The target was a YdhG-like domain-containing protein from Actinomycetota. Its site combined a helical region near the N terminus with strands and loops bearing several aromatic side chains.

Target sequence: MESVDEYLAAQPDANRKALDRIRKIVKKTLPGSEDAYSYAIIGFRYNKKFVIYISGWQDHLSFHGFSVPLGNELVAKYPAFLKLKGRTLHFQPKPDIPEQMVRELVLARVAELGL

The binder was an antibody Fv with this starting sequence: VH: DVHLQESGPGLVKPSQSLSLTCYVTGYSTERGPRLTWIRQFPGNKLEWMGYISYRGRTNYNPSLKNRISITRDTSKNQFFLKLNSVTAEDTASYYCAADSYPSGRIISYWGQGTTLTVSS VL: QIVLTQSPAIMSASPGEKVTLTCSASSTLFIEFVYWYQQKPGSSPKLWIYSTFNLASGVPARFSGSGSGTSYSLTISSLEAEDGASYFCHQRAQNSETFGGGTKLEIK

In silico complex, binder last:
């Protein structure tokens, strides 16, 4: 099985830096959470459940693993950063991704899961 | 710029092993390929057989797990499929396919395929 | 393993028509890792749509992908003669990947 470190090592620098920063924000928001290689991307587990996933692509990054209503709420609040396609939020690997945006997604997912 | 080509014996007898080679050119050394084997049966059905990651980790179709082996020689950019104990049901066109960028999530390149017939 | 069902196996349509090809999964794909490939006779499959929504390089804008959960589709907004081919869906959302049986799109 491939690992989170292997996944990040295969990313271009901009993607790796942004994904690694998001990992830090999630772990800060949810002490005791763990990242894991799942669905061949990076998943975050908290209280034995996967909360969200992040992934790197040629021309964007993505958040996965949330409800359609939650995705709609976030894109409405952060339209400069997020584009919604189905249940996937697309964003660019920029250093100015709001920490608050990541925290809100993570905490809303925890609430959705009743954790 | 990426090119994949399969090579194999064309005909294998029942109960023997088939062995195929995938020759790869045009890959970036920074992002070694995830190499996937896929076969297409008469009647056009496709079956995912498994892959080998750029670090050499394998993941196989559970229906083939006891018969399949995928290996590589990174110094020659060659990848290998071995399938043991073949029957007529293994008659198919065999493709190697490569994931491109960035984590091997997109199969962008397919070989032209090689037909393998299992017959007495 | 997740079974992907594409129906019908053969579909006919005329140039200019809107065409929708469907792919149903036997259980929910929690992450929308569904891919579409176009295959013409005598050729290898070509990546057409990746991760449900995204067109592969060089794919005309008349194509689109959509779906979530168990239901996925490839849509051609106005059919062109060159779109006649077999189309296969593929899931990479599980450790074991599977393909649909394909739909052959024939141009009238």
């Amino acid at each position: 099985m491939e690992s989170v470190d292997e996944y990040l090592a295969a990313q271009p620098d901009a993607n790796r830096k942004a994904l690694d920063r998001i990992r830090k924000i999630v772990k800060k928001t949810l002490p005791g959470s763990e990242d894991a290689y799942s669905y061949a991307i990076i998943g975050f587990r908290y209280n034995k459940k996967f909360v969200i996933y992040i992934s790197g692509w040629q021309d964007h990054l993505s958040f996965h693993g949330f409800s359609v209503p939650l995705g709609n709420e976030l894109v409405a609040k952060y339209p400069a950063f997020l584009k919604l396609k189905g249940r996937t939020l697309h964003f660019q690997p920029k250093p100015d991704i709001p920490e608050q945006m990541v925290r809100e997604l993570v905490l809303a997912r925890v609430a959705e899961l009743g954790l | 710029d990426v090119h994949l080509q399969e090579s194999g014996p064309g005909l294998v007898k029942p109960s023997q092993s088939l062995s195929l080679t995938c020759y790869v050119t045009g890959y970036s050394t920074e992002r070694g390929p995830r190499l996937t084997w896929i076969r297409q049966f008469p009647g056009n059905k496709l079956e995912w057989m498994g892959y080998i990651s750029y670090r050499g980790r394998t993941n196989y179709n559970p229906s083939l797990k006891n018969r399949i082996s995928i290996t590589r020689d990174t110094s020659k950019n060659q990848f290998f499929l071995k399938l043991n104990s073949v029957t007529a049901e293994d008659t198919a066109s065999y493709y190697c396919a490569a994931d491109s960028y960035p984590s091997g999530r997109i199969i962008s390149y397919w070989g032209q395929g090689t037909t393998l017939t299992v017959s007495s | 393993q997740i079974v992907l069902t594409q129906s019908p196996a053969i579909m006919s349509a005329s140039p200019g028509e809107k065409v929708t090809l469907t792919c149903s999964a036997s259980s929910t794909l929690f992450i929308e890792f569904v891919y579409w490939y176009q295959q013409k006779p005598g050729s290898s499959p070509k990546l057409w749509i990746y991760s449900t929504f995204n067109l592969a390089s060089g794919v005309p804008a008349r194509f689109s992908g959509s779906g979530s959960g168990t239901s996925y589709s490839l849509t051609i907004s106005s059919l062109e003669a060159e779109d006649g081919a077999s189309y296969f869906c593929h899931q990479r959302a599980q450790n074991s990947e599977t393909f649909g049986g394909g739909t052959k799109l024939e141009i009238k």

Binder residues are marked HC (heavy chain) or LC (light chain) and numbered sequentially along each chain; unmarked residues belong to the target. Every structure and effect on binding described here was calculated, not measured.

Trial 1 made the swaps LC F30R and LC F33N, and predicted binding was greatly reduced. LC F30 had rested against the target's Y39, Y53 and G65, and LC F33 against I41, W57 and H64. The variant could not be placed reliably, but trading two aromatic rings for polar groups probably sacrificed hydrophobic packing.

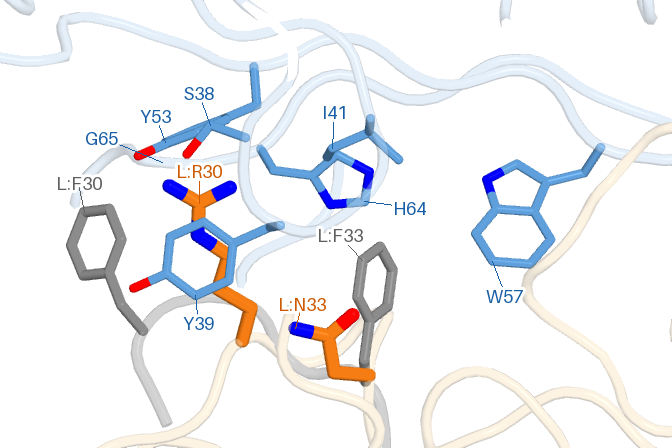
LC F30R and LC F33N are overlaid on the earlier pose near Y39, Y53 and W57, with old side chains gray, new ones orange and target residues blue. Here and below, any dashes link polar atoms that lie close in one sampled model; the description keeps to bonds found in a majority of the models.

Trial 2, HC Y54R with LC F30S, was predicted to bind far worse than the start. HC Y54 had hydrogen-bonded to the backbone of E6, and serine was presumably too small to replace the LC F30 ring. With no dependable model of the complex, the cause remained uncertain.

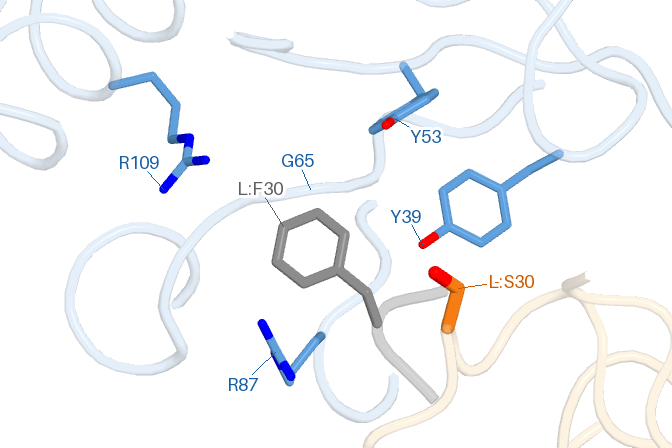
LC F30S is overlaid on the earlier pose beside Y39, Y53 and G65.

In trial 3, LC F30L and LC I31L were predicted to weaken binding. LC L31 kept the isoleucine's contacts with Y39, Y53 and H64, whereas LC L30 reached only Y39. Hydrogen bonds to Y37 and the R87 backbone also disappeared, despite gains at A9 and A10. Leucine may have lacked the breadth to span both target tyrosines from LC position 30.

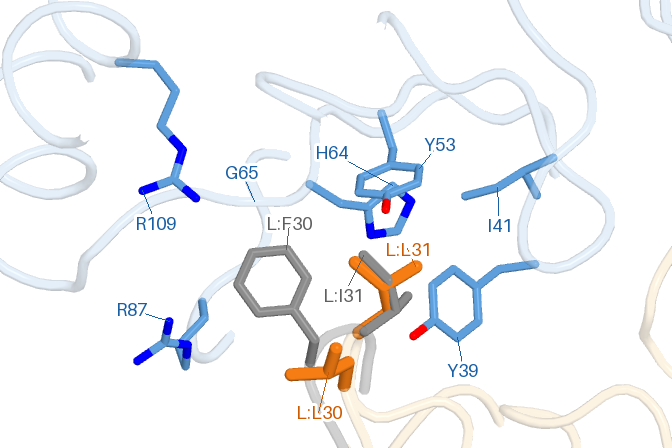
LC F30L and LC I31L are shown with Y39, Y53 and H64.

The calculation strongly disfavored trial 4, which paired HC P102V with LC F30S. The proline, in CDR-H3, had lain against Q11, P12 and W57. The new arrangement was uncertain, so either a looser loop or the missing aromatic ring could have been responsible.

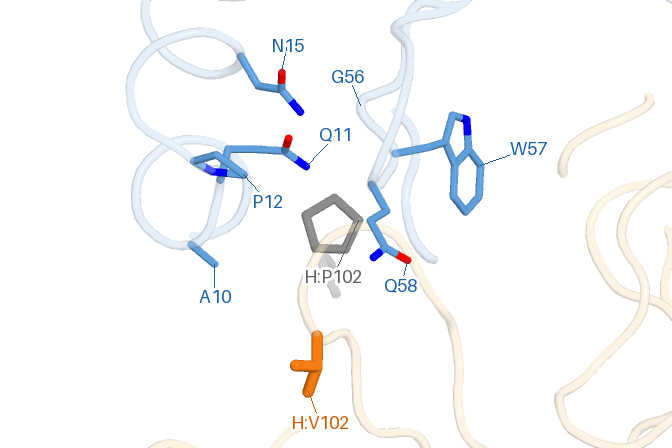
HC P102V appears beside Q11, P12 and W57.

Trial 5 introduced HC R31L and LC E32W, sharply reducing predicted binding. HC R31 had only grazed A10, but LC E32 had hydrogen-bonded to T88 and the R87 backbone. Bulky tryptophan plausibly suited this polar edge poorly, although no trustworthy pose emerged to confirm it.

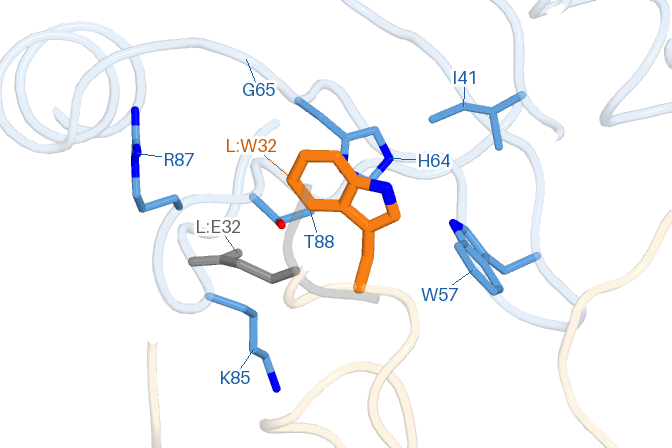
LC E32W is drawn with K85, R87 and T88.

Trial 6 combined HC I106D with LC F30Y and was predicted to bind worse. HC I106 had leaned on W57, where a charged aspartate would be costly to bury, and tyrosine added a hydroxyl to the ring that had met Y39 and Y53. The variant's placement was too uncertain to distinguish these effects.

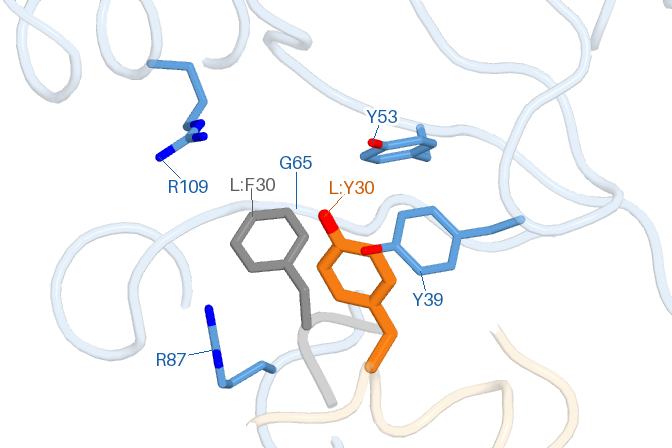
LC F30Y is superimposed on the earlier pose near Y39, Y53 and G65.

With LC I31L and LC F53Y in trial 7, predicted binding was essentially unchanged. LC Y53 lay against K85 and G86 as phenylalanine had, while LC L31 retained the target's Y53 and H64 but lost Y39. These conservative swaps seemed tolerated, and the starting design remained the running best.

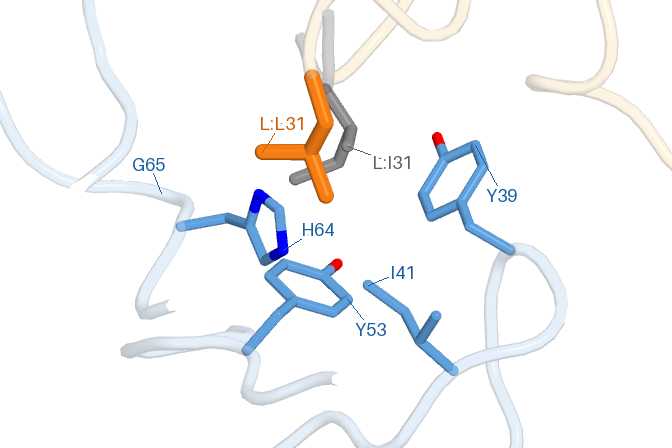
LC I31L is shown among Y39, Y53 and H64.

With LC I31M and LC F53Y in trial 8, predicted binding was improved. Methionine kept the contacts with Y39, Y53 and H64 and added I41, while LC Y53 still met K85 and G86. Elsewhere, HC Y101 gained hydrogen bonds to the backbone of G56 and W57, though bonds to Y37 and T88 were lost. Only methionine distinguished this variant from trial 7, suggesting that its flexible, unbranched chain fitted the patch better than leucine. Both swaps were carried forward.

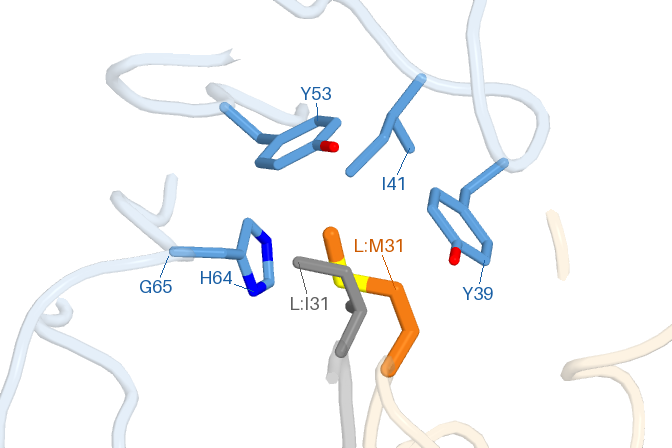
LC I31M is shown among Y39, I41, Y53 and H64.

Trial 9 added HC R57N and HC I106T, which together were predicted to strengthen binding. HC R57 had rested on M1; the asparagine only brushed M1, E2 and E6. HC T106 exchanged isoleucine's contact with W57 for packing and a hydrogen bond with Q58, which LC Y50 now also touched. That polar pairing may have helped, though neither swap was tested alone. This became the running best.

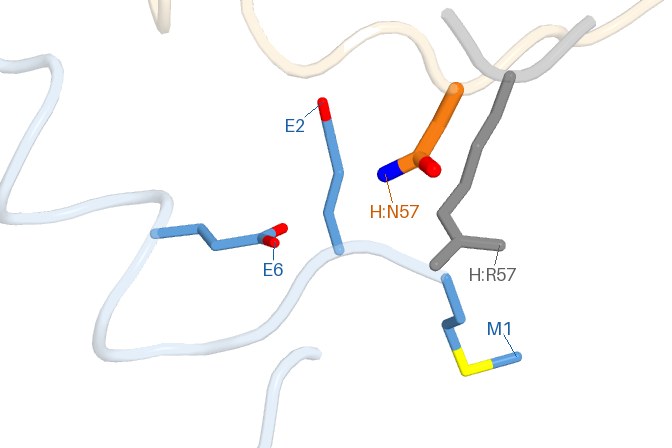
HC R57N appears with M1, E2 and E6.

Trial 10, HC R105A with HC T106L, was strongly disfavored by the calculation. Arginine had covered A40 and W57, whereas alanine scarcely reached A40. Leucine touched W57 but gave up threonine's bond to Q58, and HC Y101 lost its bonds to the target backbone. The new nonpolar contacts apparently could not replace this network.

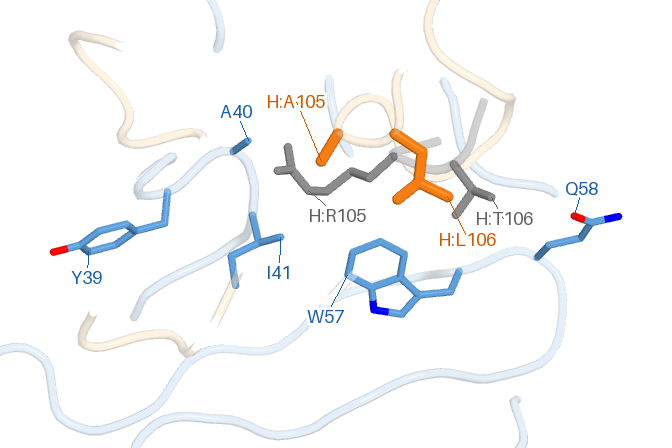
HC R105A and HC T106L are drawn with A40, W57 and Q58.

In trial 11, LC Y53M and LC A93G greatly reduced predicted binding. Methionine held K85 but lost the tyrosine's contact with G86, while LC position 93 remained marginal to Y39. HC Y101 again lost its bonds to G56 and W57. A flat ring may have covered the target loop better, or glycine may have loosened CDR-L3.

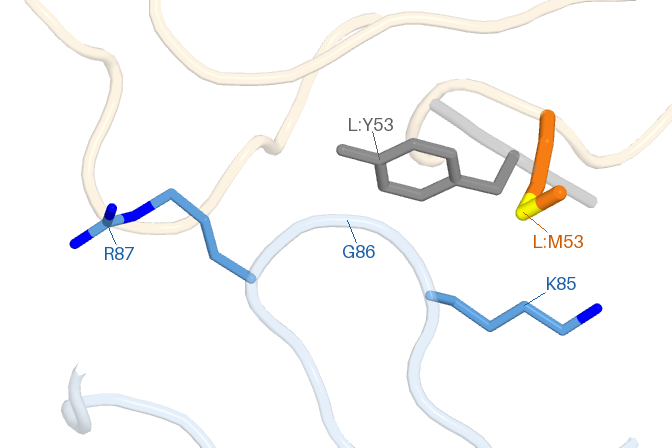
LC Y53M is shown beside K85, G86 and R87.

Trial 12 made the swaps HC R105K and LC F30Y and was predicted to bind worse than the running best. Lysine still met A40 and W57, and tyrosine still met Y39 and Y53, so their own contacts did not explain the result. Elsewhere, HC T106 and LC Y50 both lost hold of Q58.

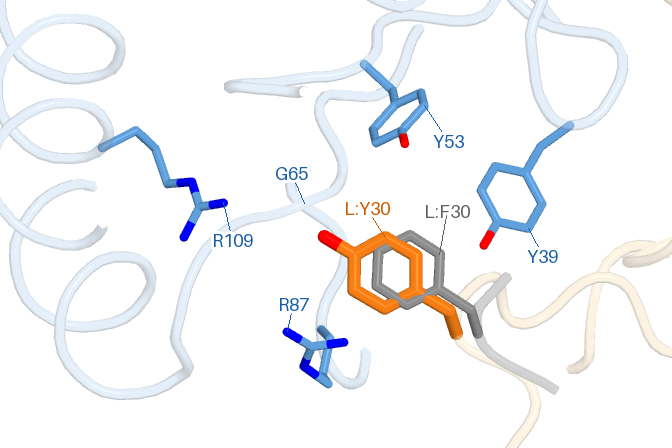
LC F30Y appears near Y39, Y53 and R87.

LC E32Q and LC Y50V, in trial 13, were predicted to weaken binding greatly. Glutamine packed against R87 and bonded to its backbone, where glutamate had made only glancing contact in the running best. Valine, however, lost the framework tyrosine's packing with Q58 and hydrogen bond to D59, and HC T106 also released Q58. Those losses probably outweighed the gain.

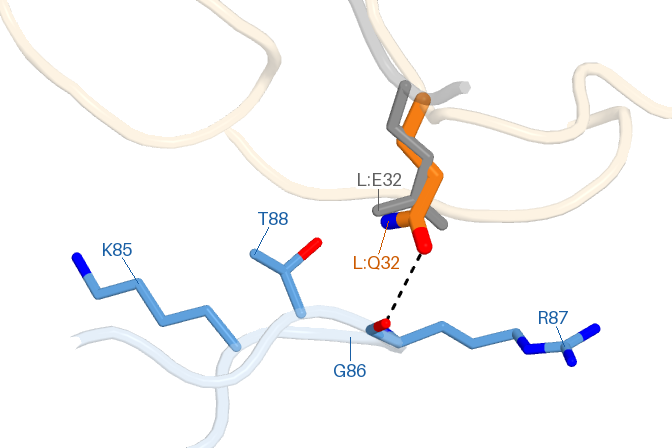
LC E32Q is drawn with K85, G86, R87 and T88.

Trial 14 brought HC G32S and HC R55G, and the calculation favored the pair. HC position 32 made no lasting target contact before or after, while glycine removed the arginine's packing and salt bridge with E6. The contacts did not explain the gain; altered loop conformation was one possibility. Both swaps joined the running best.

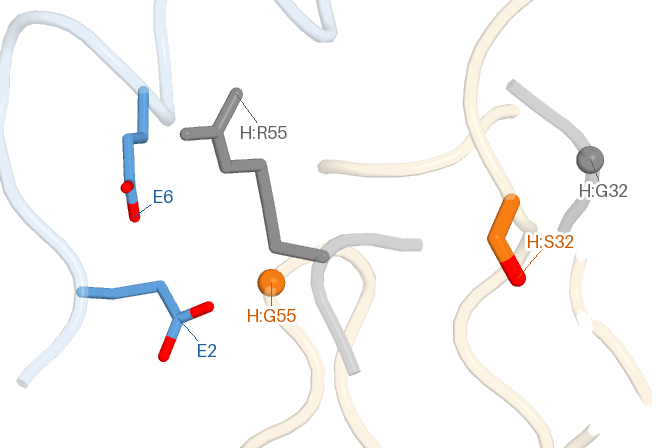
HC R55G and HC G32S are shown with E2 and E6.

In trial 15, HC S103E and HC S108D left predicted binding much reduced. HC S103 had hydrogen-bonded to Q11 and the backbone of Y7 and A10; glutamate kept only packing with A10. HC position 108 still just skimmed Q58, and HC Y101 lost its grip on G56 and W57. Glutamate, larger and lacking a hydroxyl donor, probably fitted poorly against the helix.

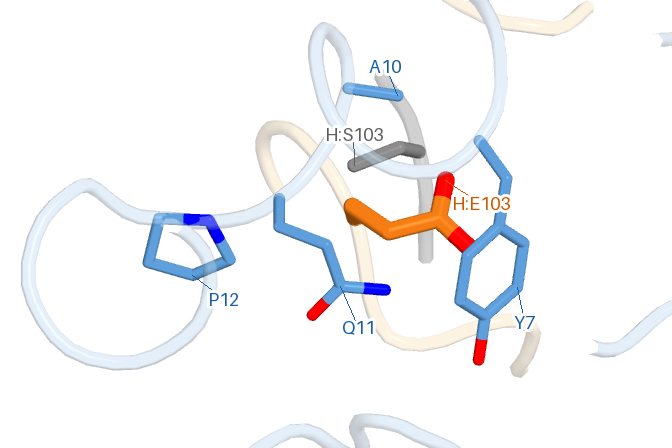
HC S103E appears near Y7, A10 and Q11, with the old binder overlaid on the new pose.

The best design overall came from trial 14 and was predicted to bind far better than the start. It carried HC G32S, HC R55G, HC R57N, HC I106T, LC I31M and LC F53Y.

Final sequence: VH: DVHLQESGPGLVKPSQSLSLTCYVTGYSTERSPRLTWIRQFPGNKLEWMGYISYGGNTNYNPSLKNRISITRDTSKNQFFLKLNSVTAEDTASYYCAADSYPSGRTISYWGQGTTLTVSS VL: QIVLTQSPAIMSASPGEKVTLTCSASSTLFMEFVYWYQQKPGSSPKLWIYSTYNLASGVPARFSGSGSGTSYSLTISSLEAEDGASYFCHQRAQNSETFGGGTKLEIK

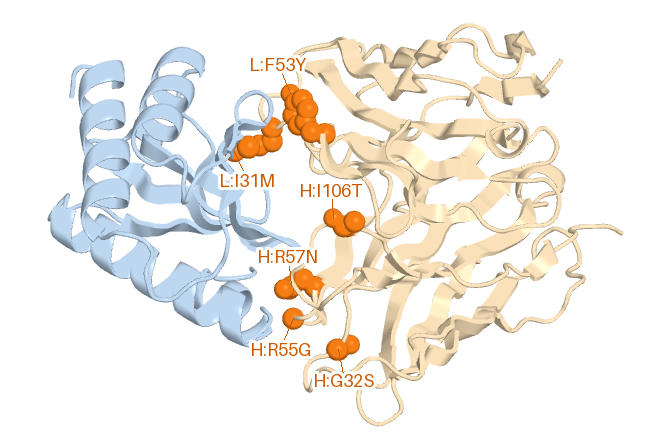
The whole final complex is shown with the target pale blue, the binder pale orange and side chains differing from the start as orange spheres.

The predictions favored hydrophobic cover for Y39, I41, Y53, W57 and H64, supplied by the rings of LC F30 and LC F33 and the flexible LC M31. Around this patch, they favored rings at LC Y50 and LC Y53, a polar LC E32 beside R87, and the long HC R105 across A40 and W57. The preferred CDR-H3 offered hydrogen bonds from HC Y101 to the backbone of G56 and W57, from the small HC S103 to the helix, and from HC T106 to Q58. The HC R55 salt bridge appeared dispensable.

Because swaps came in pairs, most single-position preferences remained inferences. Within that limit, the calculations argued against replacing LC F30, removing the other light-chain rings at the interface, shortening HC R105, or putting acidic side chains at HC positions 103 and 106.